# Designing a nanobody against PTS transporter subunit EIIB

The target is PTS transporter subunit EIIB from Bacillota.

Target sequence: MTNQVLASTILEKVGGKENVKSVTHCMTRLRFSLIEIEKANQDELKAMNEIMGVVYKGGQFQLIIGPQVTNLYDEVMQLLPNQDKLQEEHCKIKE

Starting nanobody, numbered sequentially along the chain: QVQLQESGGGLVQPGGSLRLSCAASGTTEGLILMGWYRQAPGKERELVASITDDGVTKYAESVEGRFTISRDNVKNTLYLQMNSLKPEDTAMYYCRDMMTGSWGQGTQVTVSS

Modelled complex:
């Protein structure tokens, strides 16, 4: 599955573009702040071969992607034009 | 780079159990996402299970409920407990650092009556 198709599929399964307040990423994870968390289909996301885990933690809906997460994040951001300013931060969580 | 060495493979009867180990040495900082893969004869290498440094796991559907991945972050060792083994589980099993793409040498698991 290409990153373009994967990004659009993820956005559908988190409840659609309208359900996303913001997205960021760290070294392996996409991190979504969602308007309505119950719209996210956690079981369908966990079943995807490209997703190594789904975690709700710290008010964020997190998808474990792995080392290619930055490339996937860029594709997600292309589908969310209202989020362009959030691209400046790589990850706010400190080790 | 990290060096990975698998052990614990062998010949076992259907329904049996094995525990695989993968010792990581060298540059072991990070080990953020680790996995077990397997390759049966004539097939492509496939992900069996993965685990993050904070313990989030995922399993292939074919092994869910039978296999358990775990890790010891003090010893830098990755484990795969394999229960209720089937002939279809026969394969070379590989440890992988999924962040760098580094592979171990593999350990053979053969399930046969």
């Amino acid at each position: 599955m290409t990153n373009q198709v994967l990004a659009s599929t993820i956005l559908e399964k988190v409840g659609g573009k309208e359900n996303v307040k913001s997205v960021t990423h760290c070294m392996t994870r996409l991190r979504f702040s969602l308007i309505e968390i119950e719209k996210a289909n956690q079981d369908e996301l966990k079943a995807m071969n490209e997703i190594m885990g789904v975690v709700y933690k710290g008010g964020q809906f997190q998808l474990i992607i792995g080392p290619q997460v930055t490339n996937l994040y860029d594709e997600v951001m292309q589908l969310l034009p209202n989020q362009d300013k959030l691209q400046e931060e790589h990850c706010k969580i400190k080790e | 780079q990290v060096q990975l060495q698998e052990s614990g493979g062998g010949l076992v009867q259907p329904g049996g159990s094995l525990r695989l180990s993968c010792a990581a040495s060298g540059t072991t900082e990070g080990l953020i996402l680790m996995g077990w893969y397997r390759q049966a004869p004539g097939k492509e290498r496939e992900l069996v299970a993965s685990i993050t440094d904070d313990g989030v796991t995922k399993y292939a559907e074919s092994v869910e409920g039978r296999f358990t991945i775990s890790r010891d972050n003090v010893k830098n060792t990755l484990y795969l407990q394999m229960n209720s083994l089937k002939p279809e589980d026969t394969a070379m099993y590989y440890c992988r650092d999924m962040m760098t793409g580094s592979w171990g040498q593999g350990t053979q698991v053969t399930v046969s009556s």

All structures here are computed, and every effect on binding is inferred from those models rather than measured.

## Ser50→Asp + Val56→Leu

In the starting design, our reference, CDR2 residue Ser50 grazes target Met52, while Val56 packs against target Val55 and Ile64. What do an acid and a longer side chain do here?

Result: Predicted binding is much weaker, with no reliable pose. Burying a charge beside methionine may be costly, but the two changes cannot be separated here.

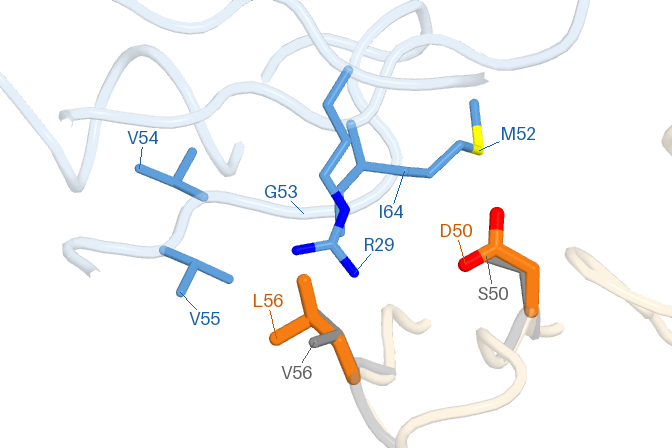
Ser50→Asp + Val56→Leu overlaid on the reference pose near target Met52, Val55 and Ile64, with old side chains gray, new ones orange and target residues blue. Throughout, dashed lines are the polar contacts of just the one model drawn; the discussion ignores those that don't recur across predictions.

## Leu33→Gly + Thr52→Arg

Leu33 in CDR1 lightly touches target Met52 and Gly66, and Thr52 in CDR2 rests on target Ile64. How does trading them for glycine and arginine work out?

Result: The pair is predicted to be severely damaging, and no convincing complex forms. Glycine removes hydrophobic surface, while arginine may be crowded and repelled by target Arg29.

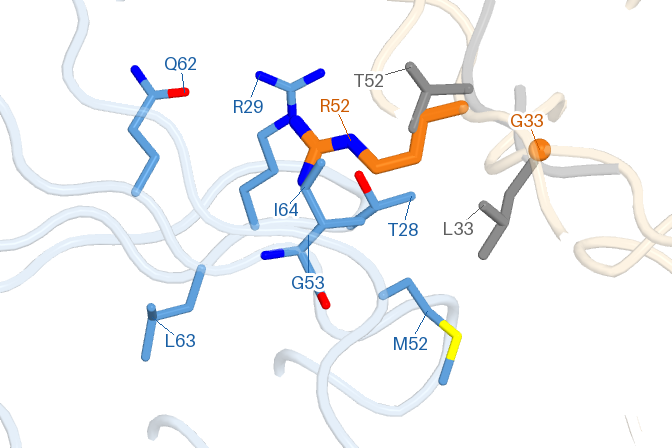
Leu33→Gly + Thr52→Arg overlaid on the reference pose near target Arg29, Met52 and Ile64.

## Val56→Met

Binder Val56 sits against the target's strand residues Val55 and Ile64. What happens with a longer, flexible hydrophobic residue?

Result: This variant is predicted to bind far worse and has no dependable pose. Being hydrophobic is evidently not enough, so shape probably matters.

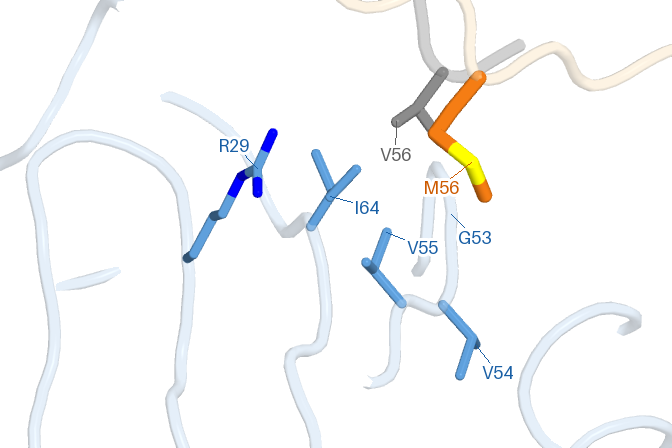
Val56→Met beside target Gly53, Val55 and Ile64.

## Val56→Leu

Leucine, now on its own, is one carbon larger than the valine touching target Val55 and Ile64. How does it compare?

Result: Predicted binding is again much weaker, and the pose is uncertain. With these neighbours, the extra reach may not fit. The first variant's loss therefore need not have come from Asp50.

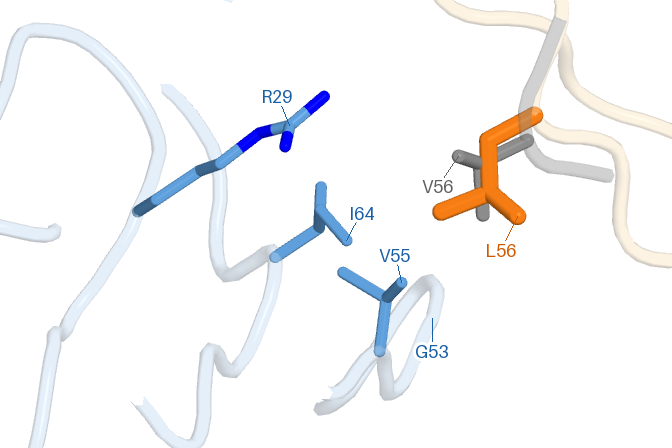
Val56→Leu beside target Gly53, Val55 and Ile64.

## Thr52→Phe

Binder Thr52 lays a small side chain on target Ile64. What does an aromatic ring do there?

Result: The change is predicted to be strongly deleterious, leaving no trustworthy pose. Phenylalanine, like arginine, is far larger than threonine, which suggests limited room.

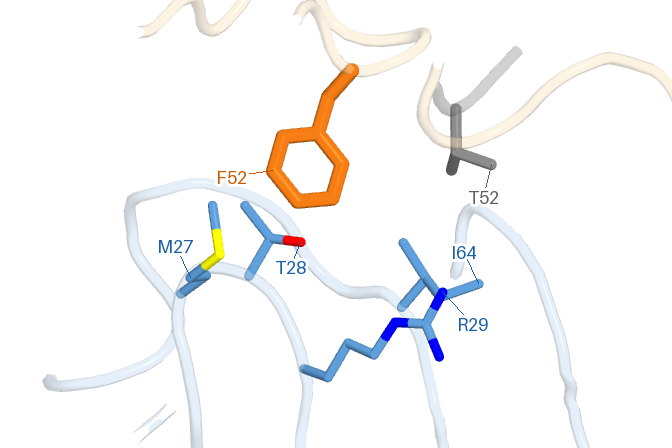
Thr52→Phe near target Met27, Arg29 and Ile64.

## Ile32→Phe + Thr52→Ser + Lys58→Gly

Ile32 in CDR1 contacts target Met27, and Thr52 contacts Ile64. Lys58 in CDR2 packs on target Ile51 and Met52 and hydrogen-bonds to the backbone of Lys46, Met48 and Ile51. What comes of enlarging the first and shrinking the other two?

Result: Predicted binding is weaker. Phe32 keeps target Met27 and adds Lys92 and Glu95, and binder Leu33, Val56 and Met99 gain contacts. However, Ser52 only skims its neighbours, and Gly58 makes none of lysine's hydrogen bonds. Those losses plausibly outweigh the gains, though no change is isolated.

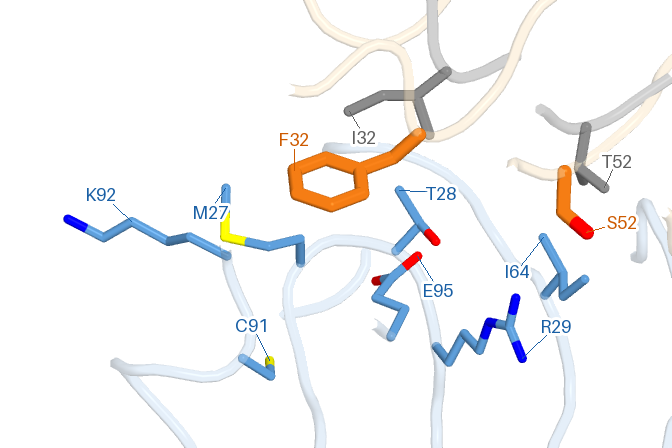
Ile32→Phe and Thr52→Ser near target Met27, Ile64, Lys92 and Glu95.

## Ile32→Leu

Binder Ile32 leans on Met27 in a target loop. Leucine has the same size but branches farther from the backbone. Does that matter?

Result: The variant is predicted to bind better and becomes the reference. Leu32 covers both target Met27 and Thr28. Binder Leu33 now packs on target Met52 and binder Met99 on Gly66, although Lys58 loses its packing on target Ile51. The shifted branch seems to seat the neighbouring loops more snugly.

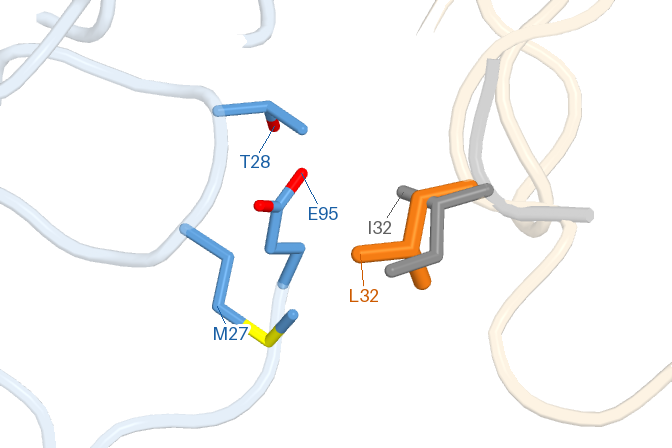
Ile32→Leu beside target Met27, Thr28 and Glu95.

## Asp53→Arg + Val56→Leu

Asp53 in CDR2 lies near the similarly charged target Glu95, and Val56 still meets target Val55 and Ile64. What follows from a charge reversal together with leucine?

Result: Predicted binding is far weaker, with no credible pose. Leu56 alone was already predicted to be damaging, so this says little about arginine.

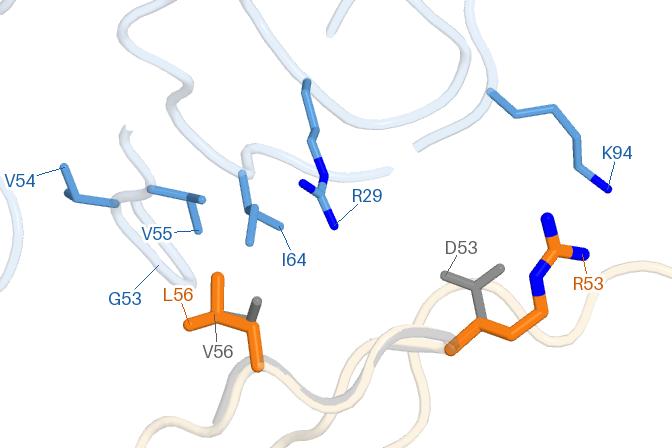
Asp53→Arg + Val56→Leu overlaid on the reference pose near target Arg29, Val55, Ile64 and Lys94.

## Val56→Ser

Binder Val56 offers two methyl groups to target Val55 and Ile64. How does a small polar residue compare?

Result: Serine is predicted to be highly damaging, and the complex has no settled arrangement. It probably leaves this hydrophobic patch poorly covered.

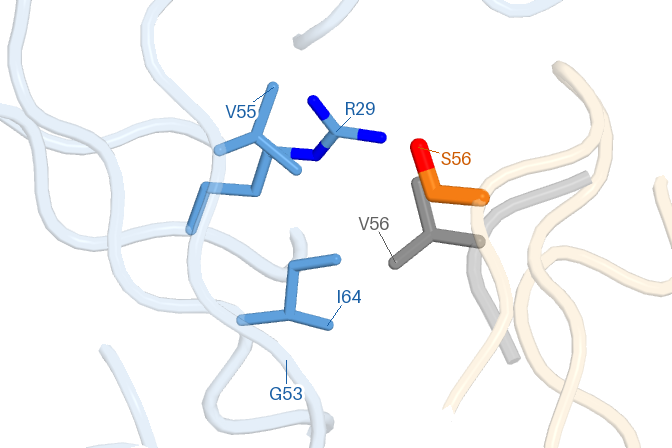
Val56→Ser beside target Gly53, Val55 and Ile64.

## Leu32→Arg + Met98→Asp

Leu32 packs on target Met27 and Thr28, while Met98 in CDR3 brushes target Met52 and Pro67. What is the effect of charging both?

Result: The variant is predicted to bind much worse. Arg32 retains only Met27, Asp98 remains a marginal contact, and binder Met99 loses target Gly66. Neither charge gains a salt bridge, so both may give up water without compensation.

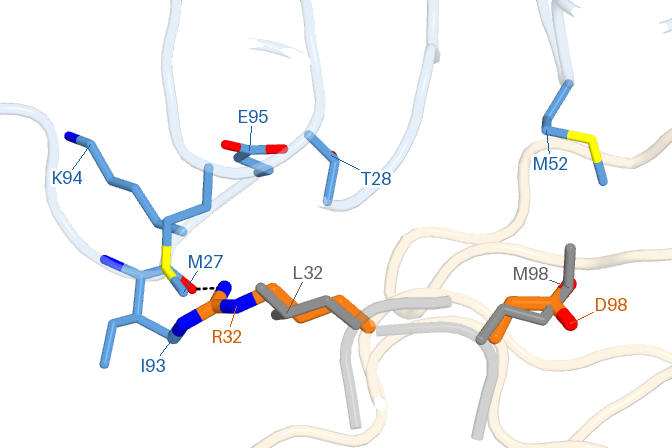
Leu32→Arg + Met98→Asp near target Met27, Thr28, Met52 and Glu95.

## Leu33→Ile + Met99→Ile

Leu33 rests on target Met52, and Met99 in CDR3 spans target Thr28, Gly66 and Pro67. How does isoleucine serve at each?

Result: Predicted binding is weaker. Ile33 keeps Met52 and adds Thr28, but Ile99 scarcely reaches Thr28 and Pro67. Lost CDR3 packing could contribute, although either change may be responsible.

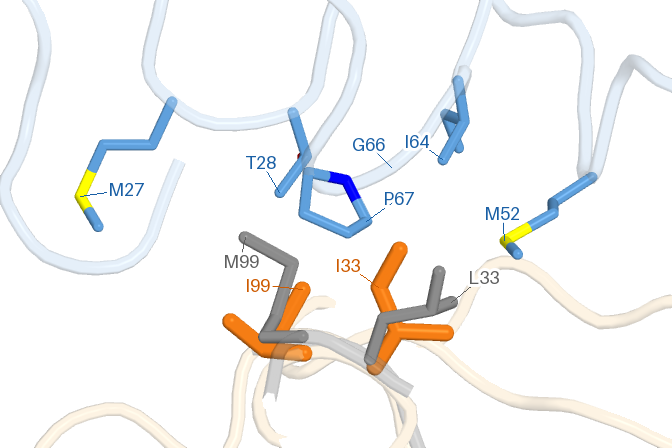
Leu33→Ile + Met99→Ile near target Thr28, Met52, Gly66 and Pro67.

## Ser50→Asn + Val56→Leu + Met99→Val

Ser50 hardly meets target Met52, Val56 contacts target Val55 and Ile64, and Met99 covers target Thr28, Gly66 and Pro67. What do these changes do together?

Result: The combination is predicted to be advantageous, and all three changes enter the reference. Asn50 packs on target Met52 and hydrogen-bonds to its backbone. Leu56 adds target Gly53 to valine's contacts, while Val99 makes only faint ones. Binder Leu33 also gains target Ile64, and Asp53 forms a salt bridge with target Arg29.

Leu56 accompanied large predicted losses until now. Perhaps the new hydrogen bond positions CDR2 so that leucine fits, or the smaller Val99 lets the binder settle differently. The gain belongs to the set.

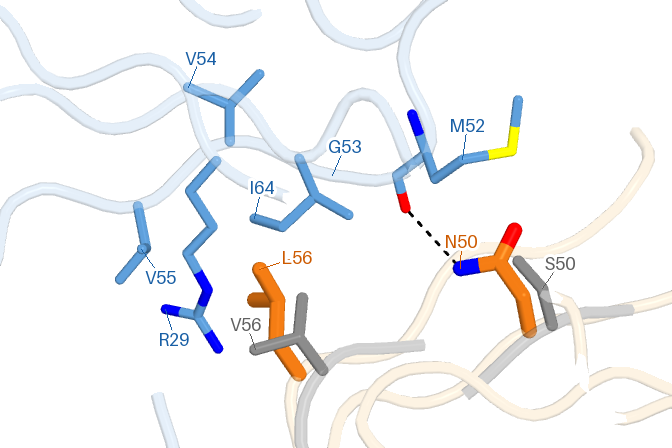
Ser50→Asn and Val56→Leu beside target Met52, Gly53, Val55 and Ile64.

## Leu56→Met

Binder Leu56 now covers target Gly53, Val55 and Ile64. How does methionine fare in this setting?

Result: Predicted binding is much weaker, and no reliable pose emerges. Methionine does poorly in both backgrounds, suggesting that the patch prefers a compact, branched side chain.

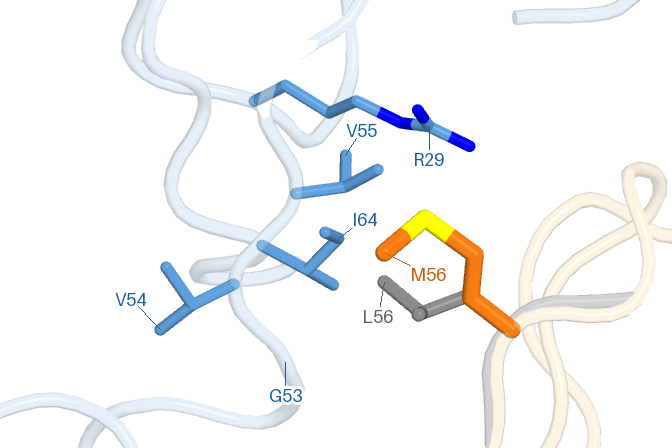
Leu56→Met overlaid on the reference pose near target Gly53, Val55 and Ile64.

## Leu32→Phe + Leu56→Ile

In the current reference, Leu32 touches target Met27, Thr28 and Glu95, and Leu56 touches Gly53, Val55 and Ile64. What do other hydrophobic shapes offer?

Result: The pair is predicted to be roughly neutral, and the reference stays. Phe32 keeps only Met27, and Ile56 keeps Val55 and Ile64. These may be the contacts that matter most, though opposing effects could also cancel.

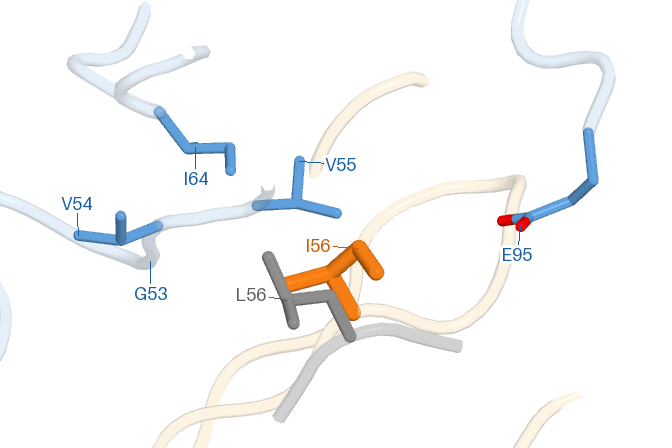
Leu56→Ile beside target Gly53, Val55 and Ile64.

## Asn50→Gly

Binder Asn50 both packs on target Met52 and bonds to its backbone. What happens without the side chain?

Result: Its removal is predicted to be strongly deleterious. The hydrogen bond disappears, binder Asp53 and Asp54 lose their salt bridges to target Arg29, and Leu32 loses target Thr28. New packing by binder Leu33, Leu47 and Val99 does not compensate. This single change supports the idea that Asn50 holds CDR2 in register.

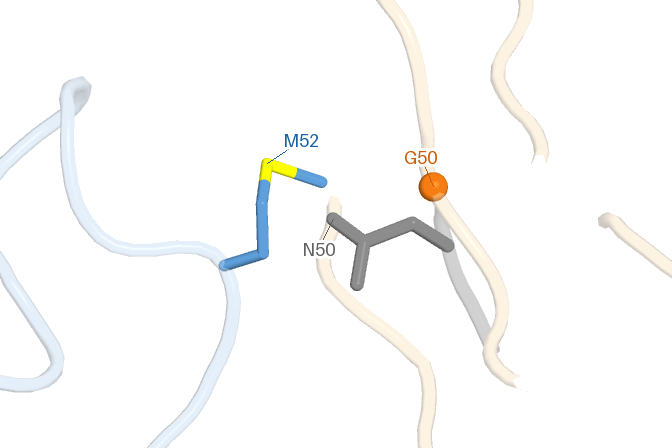
Asn50→Gly beside target Met52.

## Leu32→Lys + Thr52→Glu + Leu56→Val

Leu32 contacts target Met27, Thr28 and Glu95, Thr52 contacts Ile64, and Leu56 contacts Gly53, Val55 and Ile64. What do two charges and a return to valine bring?

Result: This variant is predicted to bind far worse, with no believable pose. Although target Glu95 and Arg29 offer opposite charges nearby, lysine and glutamate probably disrupt nonpolar packing. Valine's share is unknown.

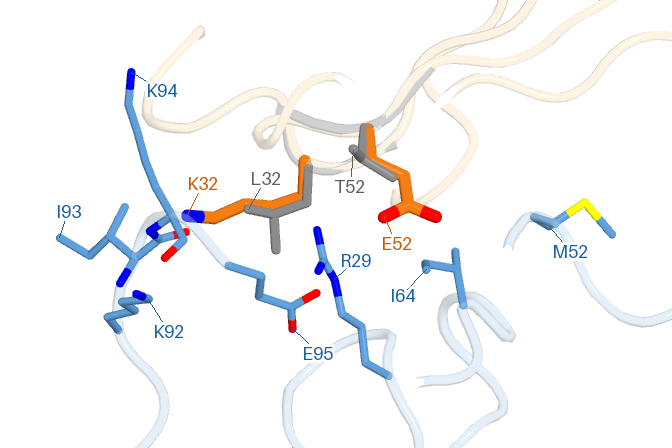
Leu32→Lys and Thr52→Glu overlaid on the reference pose near target Arg29, Ile64 and Glu95.

## Asp53→Arg + Thr57→Val

Asp53 now forms a salt bridge with target Arg29, while binder Thr57 in CDR2 has no steady target contact. What comes of reversing one's charge and removing the other's hydroxyl?

Result: Predicted binding is stronger, and both changes join the reference. Arg53 gives up the salt bridge and hydrogen-bonds to the backbone of Glu95, the last residue of the target sequence. Val57 still makes no steady contact. Arginine's reach toward this acidic end is a plausible explanation, but valine could help indirectly by stabilizing the binder's local structure.

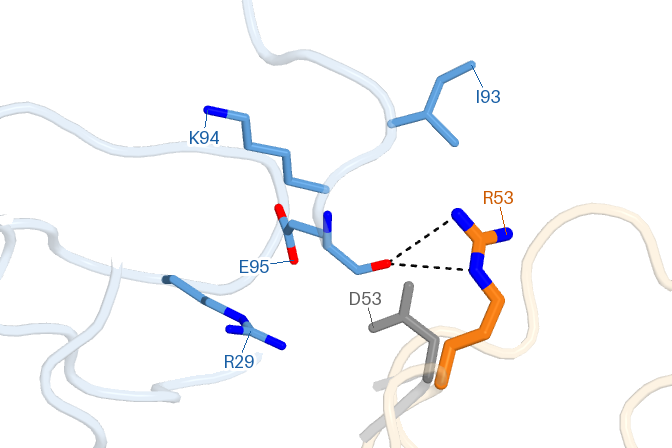
Asp53→Arg near target Arg29, Lys94 and Glu95.

## Asn50→Trp + Arg53→Gly

Asn50 bonds to the backbone of target Met52, and Arg53 to that of Glu95. How do the largest and smallest residues perform in their places?

Result: The changes are predicted to be severely damaging, and the pose cannot be trusted. Tryptophan probably crowds the space beside Met52, while glycine has no side chain to reach Glu95.

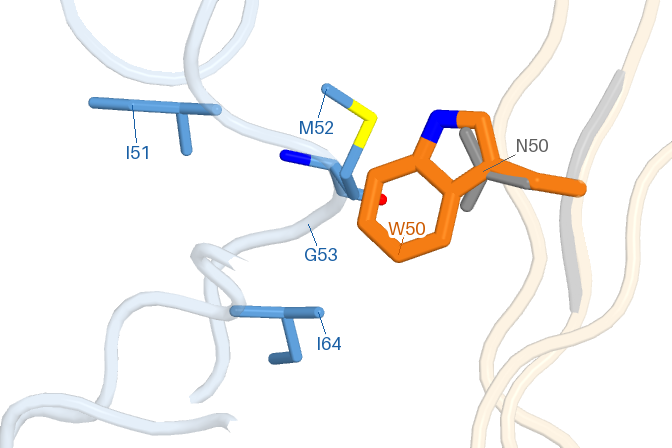
Asn50→Trp overlaid on the reference pose near target Ile51, Met52 and Ile64.

## Asn50→Met + Asp54→Gly + Leu56→Ile

Asn50 holds target Met52, Asp54 in CDR2 forms salt bridges with target Arg29 and Lys57, and Leu56 covers target Gly53, Val55 and Ile64. What does a less polar CDR2 do?

Result: Predicted binding is weaker, and the nanobody adopts a different pose. Met50 lands on target Thr28 and Pro67, Ile56 moves to target Gln68, and Gly54 has no steady contact. Losing the hydrogen bond and salt bridges likely removes what fixed the orientation.

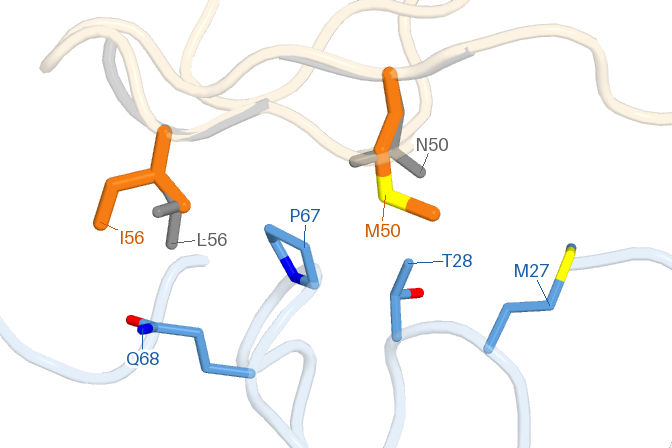
Asn50→Met and Leu56→Ile near target Thr28, Pro67 and Gln68, with the old binder overlaid on the new pose.

## The final design and what the target favors

The best design carries Ile32→Leu + Ser50→Asn + Asp53→Arg + Val56→Leu + Thr57→Val + Met99→Val. It is predicted to bind far better than the start, with a confidently modelled interface.

Final sequence: QVQLQESGGGLVQPGGSLRLSCAASGTTEGLLLMGWYRQAPGKERELVANITRDGLVKYAESVEGRFTISRDNVKNTLYLQMNSLKPEDTAMYYCRDMVTGSWGQGTQVTVSS

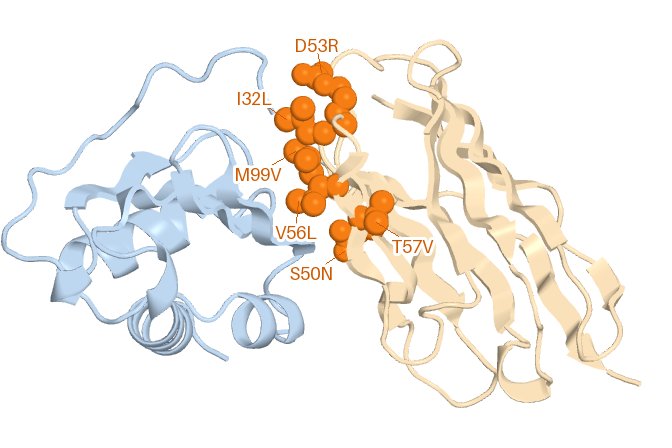
The whole final complex, with the target pale blue, the binder pale orange and side chains that differ from the start as orange spheres.

The predictions favor a closely fitted hydrophobic centre. Binder Leu32 covers target Met27 and Thr28, while Leu33 and Met98 pack on target Met52. Position 52 suits a small residue such as threonine against target Ile64. Position 56 needs a branched hydrophobic side chain on target Val55 and Ile64, with leucine favored only once Asn50 and Val99 are present.

Polar contacts appear to set the orientation. The best supported is binder Asn50 bonding to the backbone of target Met52. The models also favor keeping Asp54 between target Arg29 and Lys57, Lys58 against the backbone of target Lys46, Met48 and Ile51, and Arg53 reaching target Glu95, although none of these was tested alone.

The predictions argue against bulk at binder position 52, methionine or serine at 56, and glycine at 50. Less directly, they discourage charges at 32, 52 and 98, tryptophan at 50, and stripping the polar side chains from 54 and 58.